# Shaping a nanobody against a Vibrio DNA uptake protein

The starting design is a nanobody: EVQLVESGGGLVKPGGSLRLSCAASGFTFPPAVMAWFRQAPGKEREFVSAILLSGTTQYADSVKGRFTISRDNAKNSLYLQMNSLRAEDTAVYYCAARRHLRRGVLYVRFEVWGQGTLVTVSS

Its target is a DNA uptake protein from Vibrio, or possibly one domain of it: MKKILLLLSLIFAFYTPSQVVWASNSSTKADEIKITVNINTASAEELSTLLNGVGLTKAKAIVMYRQANGPFKSKDDLTKVKGIGKSTVKKNEERILL

Structure prediction before any mutation:
């Protein structure tokens, strides 16, 4: 309810430098995000940017495959796209969403 | 020098709506990712929503269906439409930007931050 009190409390929380032990855990919560990509809805441009080892040509092939064959049902189904093998799927495993 | 300046915060009743804006300046190219974070009193700053240069969005589960992020790359502006606001949405809202994405990056740290704009949801 009191806007000024909320702002002051945030300022004081910011000035506690003795808490420098945050390095490994706090960096994933306070100032970063995990980037994921939905292989059933993402554009070819986004697929090529976010999938390691997938350039624009392969990304267009992903889009064409799902348009012709329906949505992927698993991450491993991505190997049905020409030029995408098991190693490519494995190195992107954490960022692929269906 | 790059800067982000938030605006549009204020007091709103539960169930109400508010639209936040973030003006970006000093960027040579539109940032690859822009995002909103928020920090309630006594809590850690938390992710709200992000939008890629391509237009793809991500939302925290707590705001899905109520909040809509958008960006205007020509104006270097980021927006957050907040609907169906709840007391739990009371926080300082920060605009953040990441200039470039390396191909295949999994985690993105935001490097440019605004000063924040206060949103208070109260009867």
């Amino acid at each position: 309810m009191k806007k000024i009190l909320l702002l002051l409390s945030l300022i004081f929380a910011f000035y506690t430098p003795s808490q420098v032990v945050w390095a490994s855990n706090s960096s994933t919560k306070a100032d970063e995000i995990k980037i994921t990509v939905n292989i059933n809805t993402a554009s070819a441009e986004e697929l090529s940017t976010l999938l390691n080892g997938v350039g624009l040509t392969k990304a267009k092939a992903i889009v064409m495959y799902r348009q012709a064959n329906g949505p992927f049902k698993s991450k491993d189904d991505l190997t049905k796209v020409k030029g995408i093998g098991k190693s490519t799927v494995k190195k992107n495993e954490e960022r692929i969403l269906l | 020098e790059v800067q982000l300046v938030e605006s549009g915060g204020g007091l709103v009743k539960p169930g109400g709506s508010l639209r936040l804006s973030c003006a970006a300046s000093g960027f040579t190219f539109p940032p690859a990712v822009m995002a909103w974070f928020r920090q309630a009193p006594g809590k850690e700053r938390e992710f709200v929503s992000a939008i890629l240069l391509s237009g793809t969005t991500q939302y925290a589960d707590s705001v899905k269906g109520r909040f809509t992020i958008s960006r205007d790359n020509a104006k270097n502006s980021l927006y957050l439409q907040m609907n169906s606001l709840r007391a739990e949405d009371t926080a300082v809202y920060y605009c953040a930007a990441r200039r470039h994405l390396r191909r295949g990056v999994l985690y993105v740290r935001f490097e440019v931050w605004g000063q924040g704009t206060l949103v208070t949801v109260s009867s």

All structures here are computed, and every verdict on binding comes from a prediction about the interface, not a measurement. Numbering is sequential along each chain, without an antibody scheme.

The binder's CDR3 loop lies alongside the target like an added strand, with L106, V108 and F110 making backbone hydrogen bonds to target I35, I33 and D31. CDR2 reaches target E46 on a helix, while framework residues cover target A30, D31 and I33.

Each round mutates the baseline, the best design so far. Mutations carry forward only where stated.

## Round 1

What do R to K at position 103 and F to L at position 110 do? The arginine hydrogen-bonds to target V54's backbone, and the phenylalanine rests on target I33.

Result: Predicted binding is about the same. The lysine bonds to target S48's backbone instead, while the leucine keeps the backbone pairing and touches target E32 and I33.

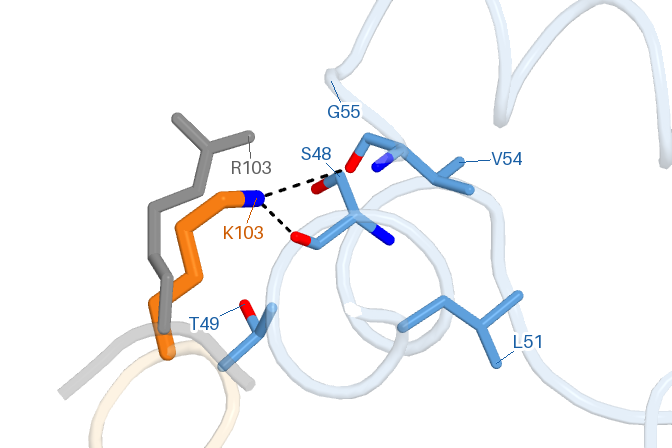
R to K at position 103, old side chain gray and new orange, with target S48, T49 and V54 in blue. Throughout, dashed lines are the polar contacts of just the one model drawn; the description keeps to bonds found in a majority of the models.

## Round 2

What about Y to Q at position 107 and R to T at position 109? The tyrosine touches target E32 and K34, the arginine target S27, D31 and E32.

Result: The predicted effect is neutral. Both replacements touch only target E32, suggesting the lost contacts matter little.

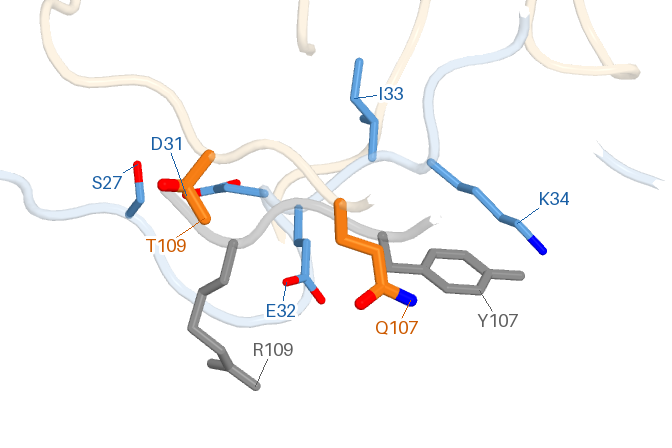
Y to Q at position 107 and R to T at position 109, beside target D31, E32 and K34.

## Round 3

How do S to D at position 54 and T to D at position 56 fare? The serine grazes target E46, and the threonine hydrogen-bonds to it.

Result: Little change is expected. The binder shifts, and new bonds to target S43 and T41 may offset repulsion from target E46.

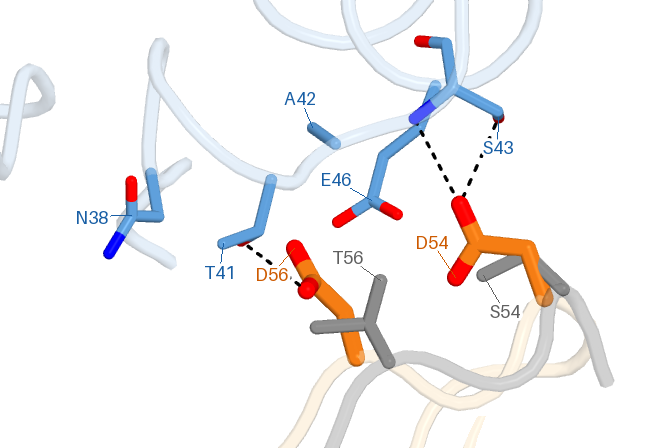
S to D at position 54 and T to D at position 56, near target T41, S43 and E46.

## Round 4

What follows from T to K at position 56 and L to E at position 106? The threonine bonds to target E46, and the leucine lies against target K34, E94 and R95.

Result: The pair is predicted to weaken binding. No reliable binding arrangement emerges, so contacts cannot explain why.

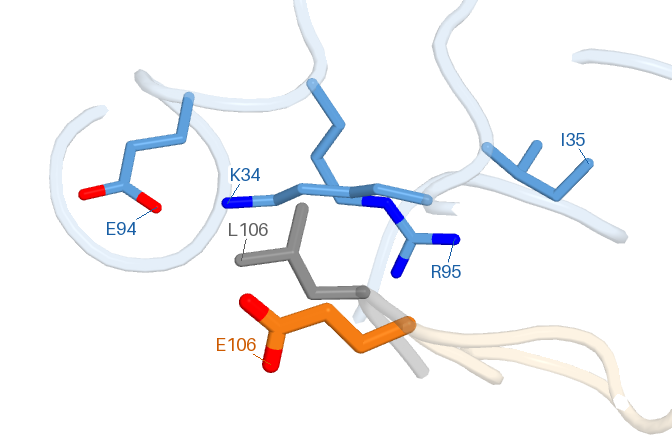
L to E at position 106, among target K34, E94 and R95.

## Round 5

What if L to F at position 52 accompanies F to L at position 110? The originals touch target E46 and I33, respectively.

Result: Expected binding stays level. In a shifted pose, binder F52 meets target I35 and binder L110 still covers target I33, both hydrophobic matches.

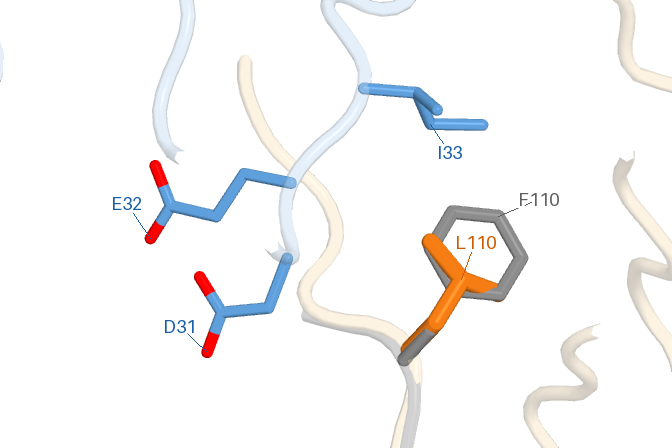
F to L at position 110 by target D31, E32 and I33, with the old binder overlaid on the new pose.

## Round 6

And L to Y at position 52 with F to K at position 110, again replacing the contacts to target E46 and I33?

Result: This is expected to be a far weaker binder, with no dependable pose. A charge against hydrophobic target I33 may be costly, though the tyrosine could contribute.

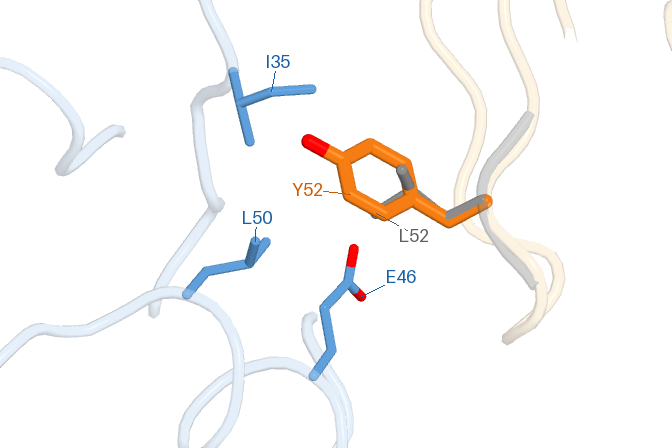
L to Y at position 52, overlaid on the earlier pose near target I35, E46 and L50.

## Round 7

What comes of V to N at position 108 and F to H at position 110? The old side chains cover target I35 and I33.

Result: The predicted effect is negative, and the binder's placement is uncertain. Polar groups probably suit these isoleucines poorly.

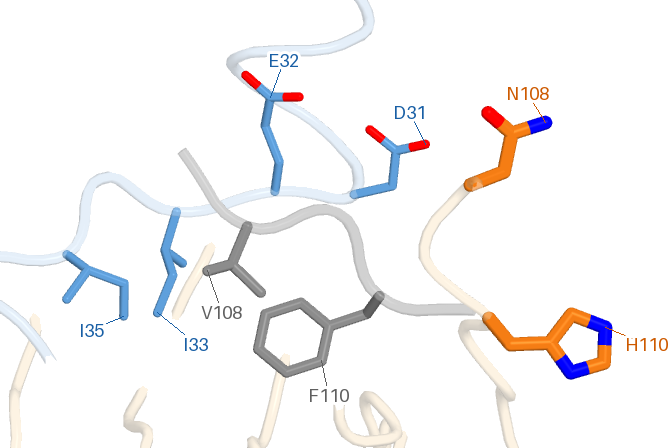
V to N at position 108 and F to H at position 110, overlaid on the earlier pose by target I33 and I35.

## Round 8

How does L to R at position 106 combine with F to L at position 110? The leucine touches target K34, E94 and R95, the phenylalanine target I33.

Result: The prediction hardly moves. Binder R106 sits near like-charged target R95, but both positions keep their backbone bonds in a shifted pose, perhaps explaining the tolerance.

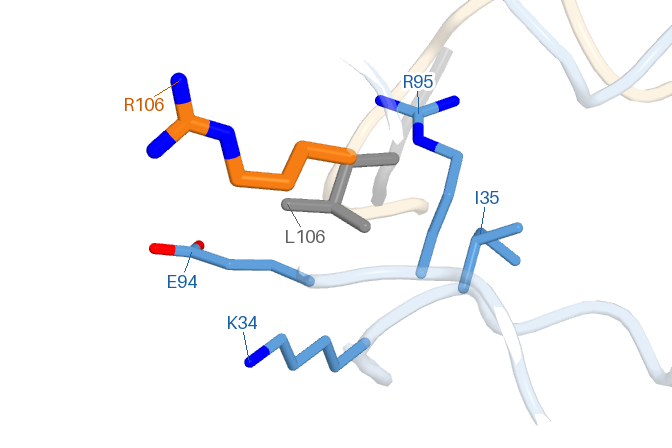
L to R at position 106, with target I35, E94 and R95.

## Round 9

What happens with L to I at position 52 and F to L at position 110, where the originals meet target E46 and I33?

Result: No real difference is predicted. The binder shifts, its new side chains finding hydrophobic partners in target L50 and I33.

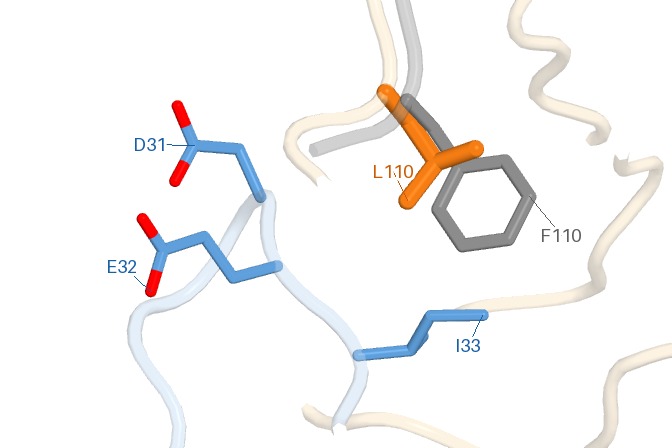
F to L at position 110, alongside target D31, E32 and I33.

## Round 10

What if G to S at position 55 joins R to K at position 103 and F to L at position 110? The glycine has no stable contact, while the others meet target V54 and I33.

Result: The trio is predicted to strengthen binding and becomes the baseline. The pose shifts, the serine bonds to target E46 through backbone and side chain, and the lysine bonds to the backbone of target S48 and V54. The other two mutations are neutral together in round 1, so the serine likely makes the difference.

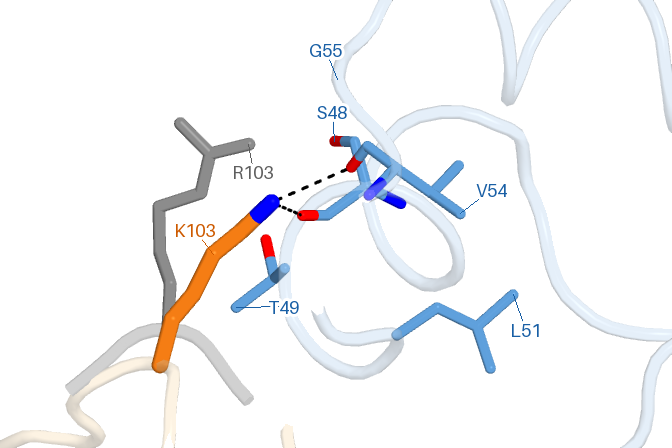
R to K at position 103, facing target S48, T49 and V54.

## Round 11

What about S to R at position 55, Y to R at position 107 and R to Q at position 109? The originals contact target E46, K34 and D31, respectively.

Result: These mutations are expected to hurt badly. In a shifted pose, position 55 loses its bonds, binder R107 approaches like-charged target K34, and binder Q109 only brushes the target. Any of these could contribute.

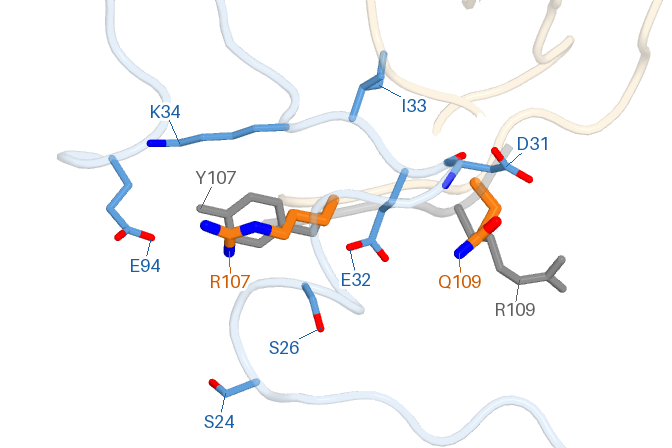
Y to R at position 107 and R to Q at position 109, near target D31, E32 and K34.

## Round 12

How do S to K at position 54 and T to V at position 56 fare? The serine now bonds to target E46, and the threonine touches target L50.

Result: The predicted effect is positive, and both enter the baseline. The lysine keeps a backbone bond to target E46, while the valine nestles against target V37, E46 and L50, plausibly a better match for this largely hydrophobic patch.

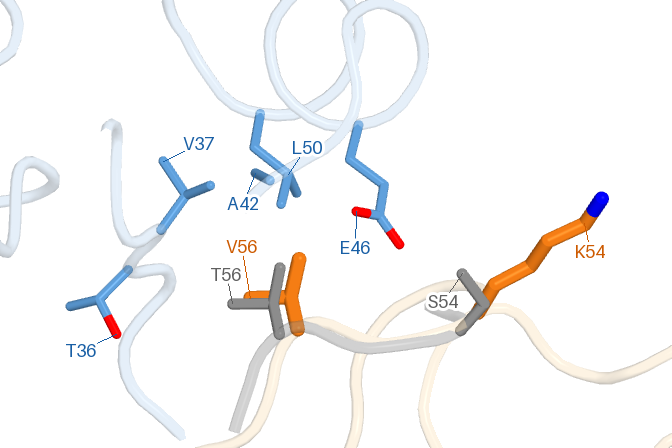
S to K at position 54 and T to V at position 56, with target V37, E46 and L50.

## Round 13

What do V to H at position 56 and Q to K at position 58 do? The valine occupies that patch, and the glutamine hydrogen-bonds to target K34 and T36.

Result: Much weaker binding is predicted. The histidine keeps the patch contacts and adds target T36, but the lysine loses the glutamine's bonds. That loss or histidine's bulk may be responsible.

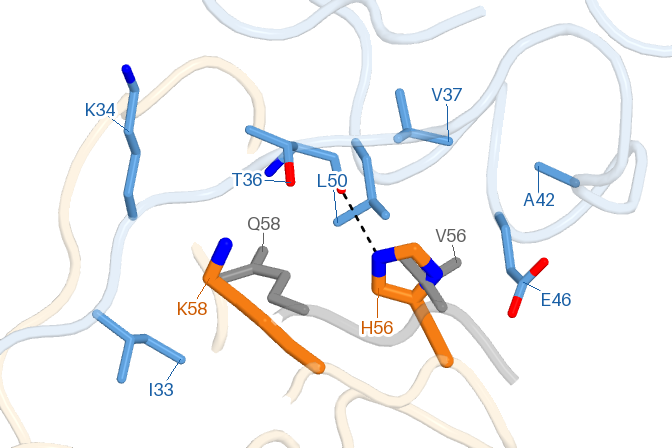
V to H at position 56 and Q to K at position 58, by target K34, T36 and V37.

## Round 14

What follows from L to I at position 52 and L to F at position 110? The first touches target I33, I35 and L50, the second target E32 and I33.

Result: Expected binding is essentially unchanged. Several contacts with target I33 disappear, but both positions stay hydrophobic, which may suffice.

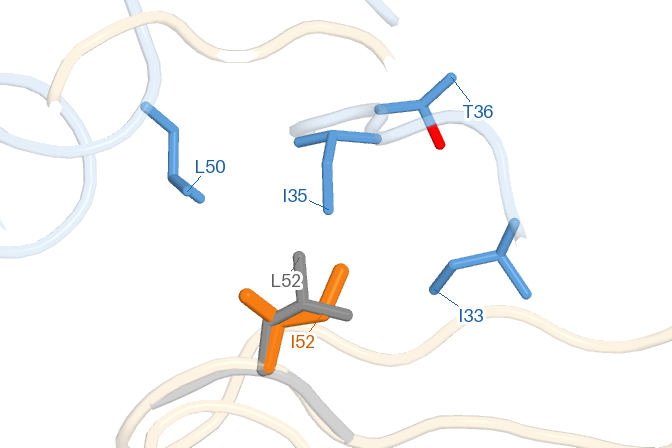
L to I at position 52 near target I33, I35 and L50, with the old binder overlaid on the new pose.

## Round 15

And V to T at position 56 with L to F at position 110? The valine touches target V37, E46 and L50, the leucine target E32 and I33.

Result: The pair is expected to hurt, although the threonine hydrogen-bonds to target E46. Binder F110 is tolerated in round 14, so losing the nonpolar valine is the likelier cause.

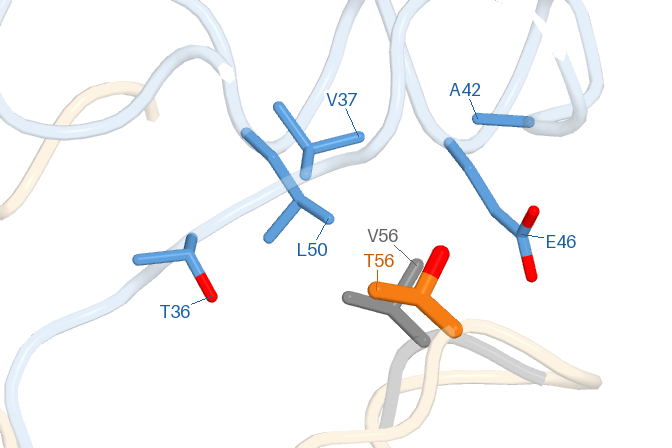
V to T at position 56, against target V37, E46 and L50.

## Round 16

What comes of K to R at position 103 and Y to S at position 107? The lysine bonds to the backbone of target S48, L51 and V54, and the tyrosine touches target K34.

Result: The predicted effect is negligible. The arginine keeps the bond to target S48, and the serine makes little contact, suggesting the ring is dispensable.

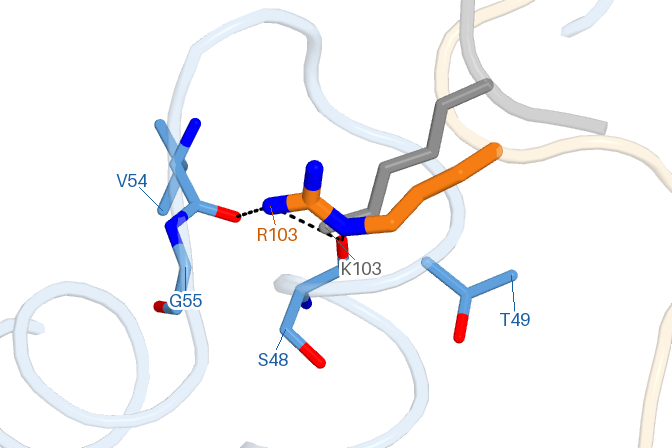
K to R at position 103 by target S48, T49 and V54, with the old binder overlaid on the new pose.

## Round 17

What about L to T at position 52, G to E at position 104 and Y to D at position 107? The leucine touches target I33, I35 and L50, the glycine target N52, and the tyrosine target K34.

Result: The trio is predicted to weaken binding greatly. Without a trustworthy pose, the cause remains open.

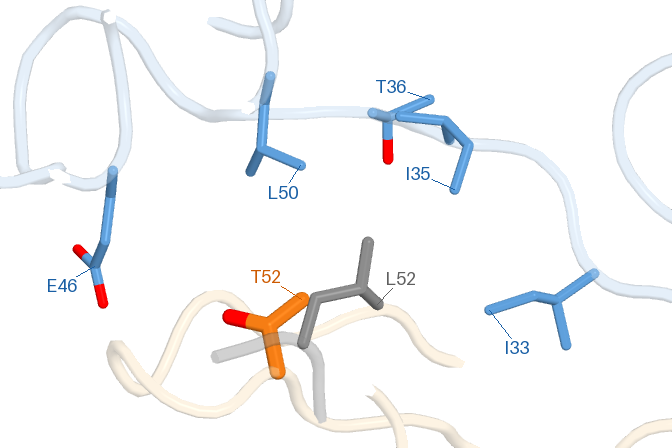
L to T at position 52, overlaid on the earlier pose near target I33, I35 and L50.

## Round 18

How does L to T at position 52 fare with G to N at position 104? The leucine covers that same hydrophobic cluster, and the glycine's backbone bonds to target N52.

Result: The predicted effect is strongly negative. The asparagine still bonds to target N52, but the threonine makes no lasting contact and binder L53 loses target E46 and T49. Lost packing is a plausible cause, though replacing glycine may also strain the loop.

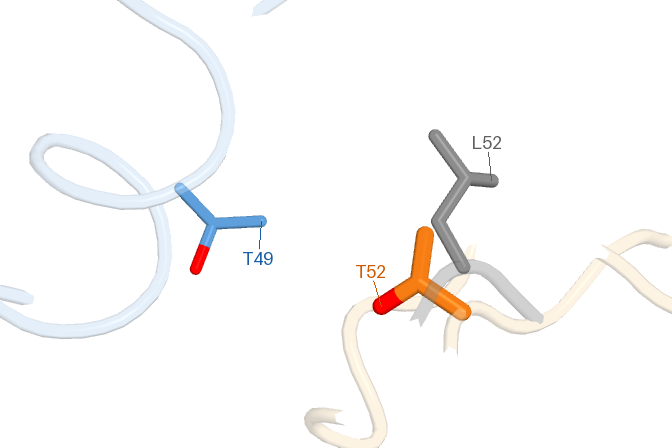
L to T at position 52 with target T49, the old binder overlaid on the new pose.

## Round 19

What happens with K to L at position 103 and Y to D at position 107? The lysine bonds to target S48, L51 and V54, and the tyrosine leans on target K34.

Result: This is expected to be a weaker binder. The leucine cannot make the lysine's bonds, and the aspartate forms a salt bridge with target K34 but sits near like-charged target E32. Either mutation could be responsible.

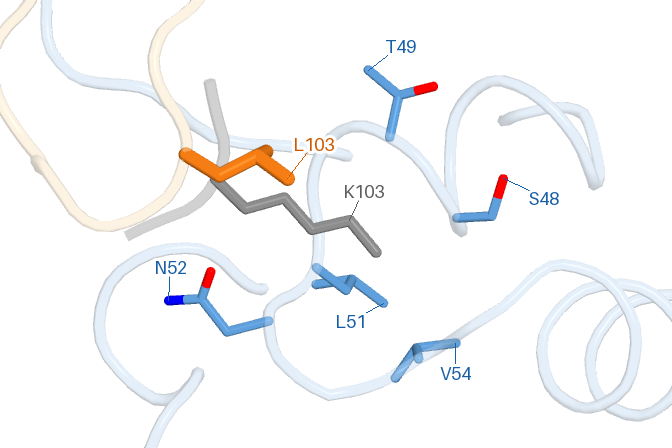
K to L at position 103, near target S48, L51 and V54.

## What does this target want from a binder?

The best design comes from round 12 and is predicted to bind far more strongly than the start, with a confidently modelled interface. It carries the new residues K54, S55, V56, K103 and L110.

Its sequence is: EVQLVESGGGLVKPGGSLRLSCAASGFTFPPAVMAWFRQAPGKEREFVSAILLKSVTQYADSVKGRFTISRDNAKNSLYLQMNSLRAEDTAVYYCAARRHLRKGVLYVRLEVWGQGTLVTVSS

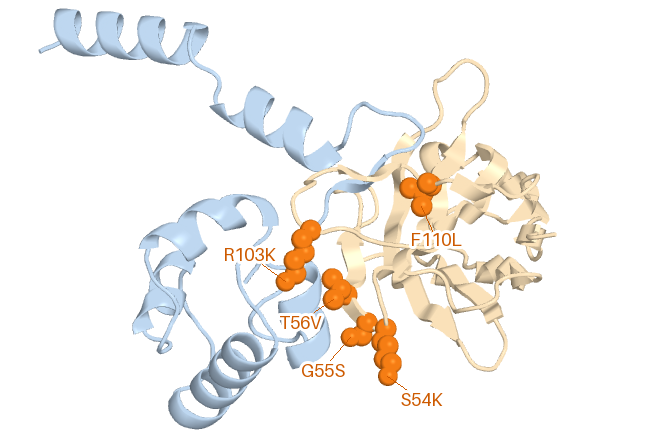
The whole final complex, target pale blue and binder pale orange, with side chains that differ from the start as orange spheres.

The predictions favor CDR3 backbone pairing at positions 106, 108 and 110, with hydrophobic side chains at 108 and 110 over target I33 and I35. They also favor lysine or arginine at 103, donating hydrogen bonds to the target backbone.

In CDR2, they favor a sizeable hydrophobic residue at 52, serine at 55 bonding to target E46, and valine at 56 against target V37 and L50. Binder Q58 and G104 seem worth keeping, though neither is mutated alone.

Polar or charged residues at 52, 108 and 110, and either charge at 107, appear only in designs predicted to bind more weakly. They look best avoided, although each comes with other mutations that may share the blame.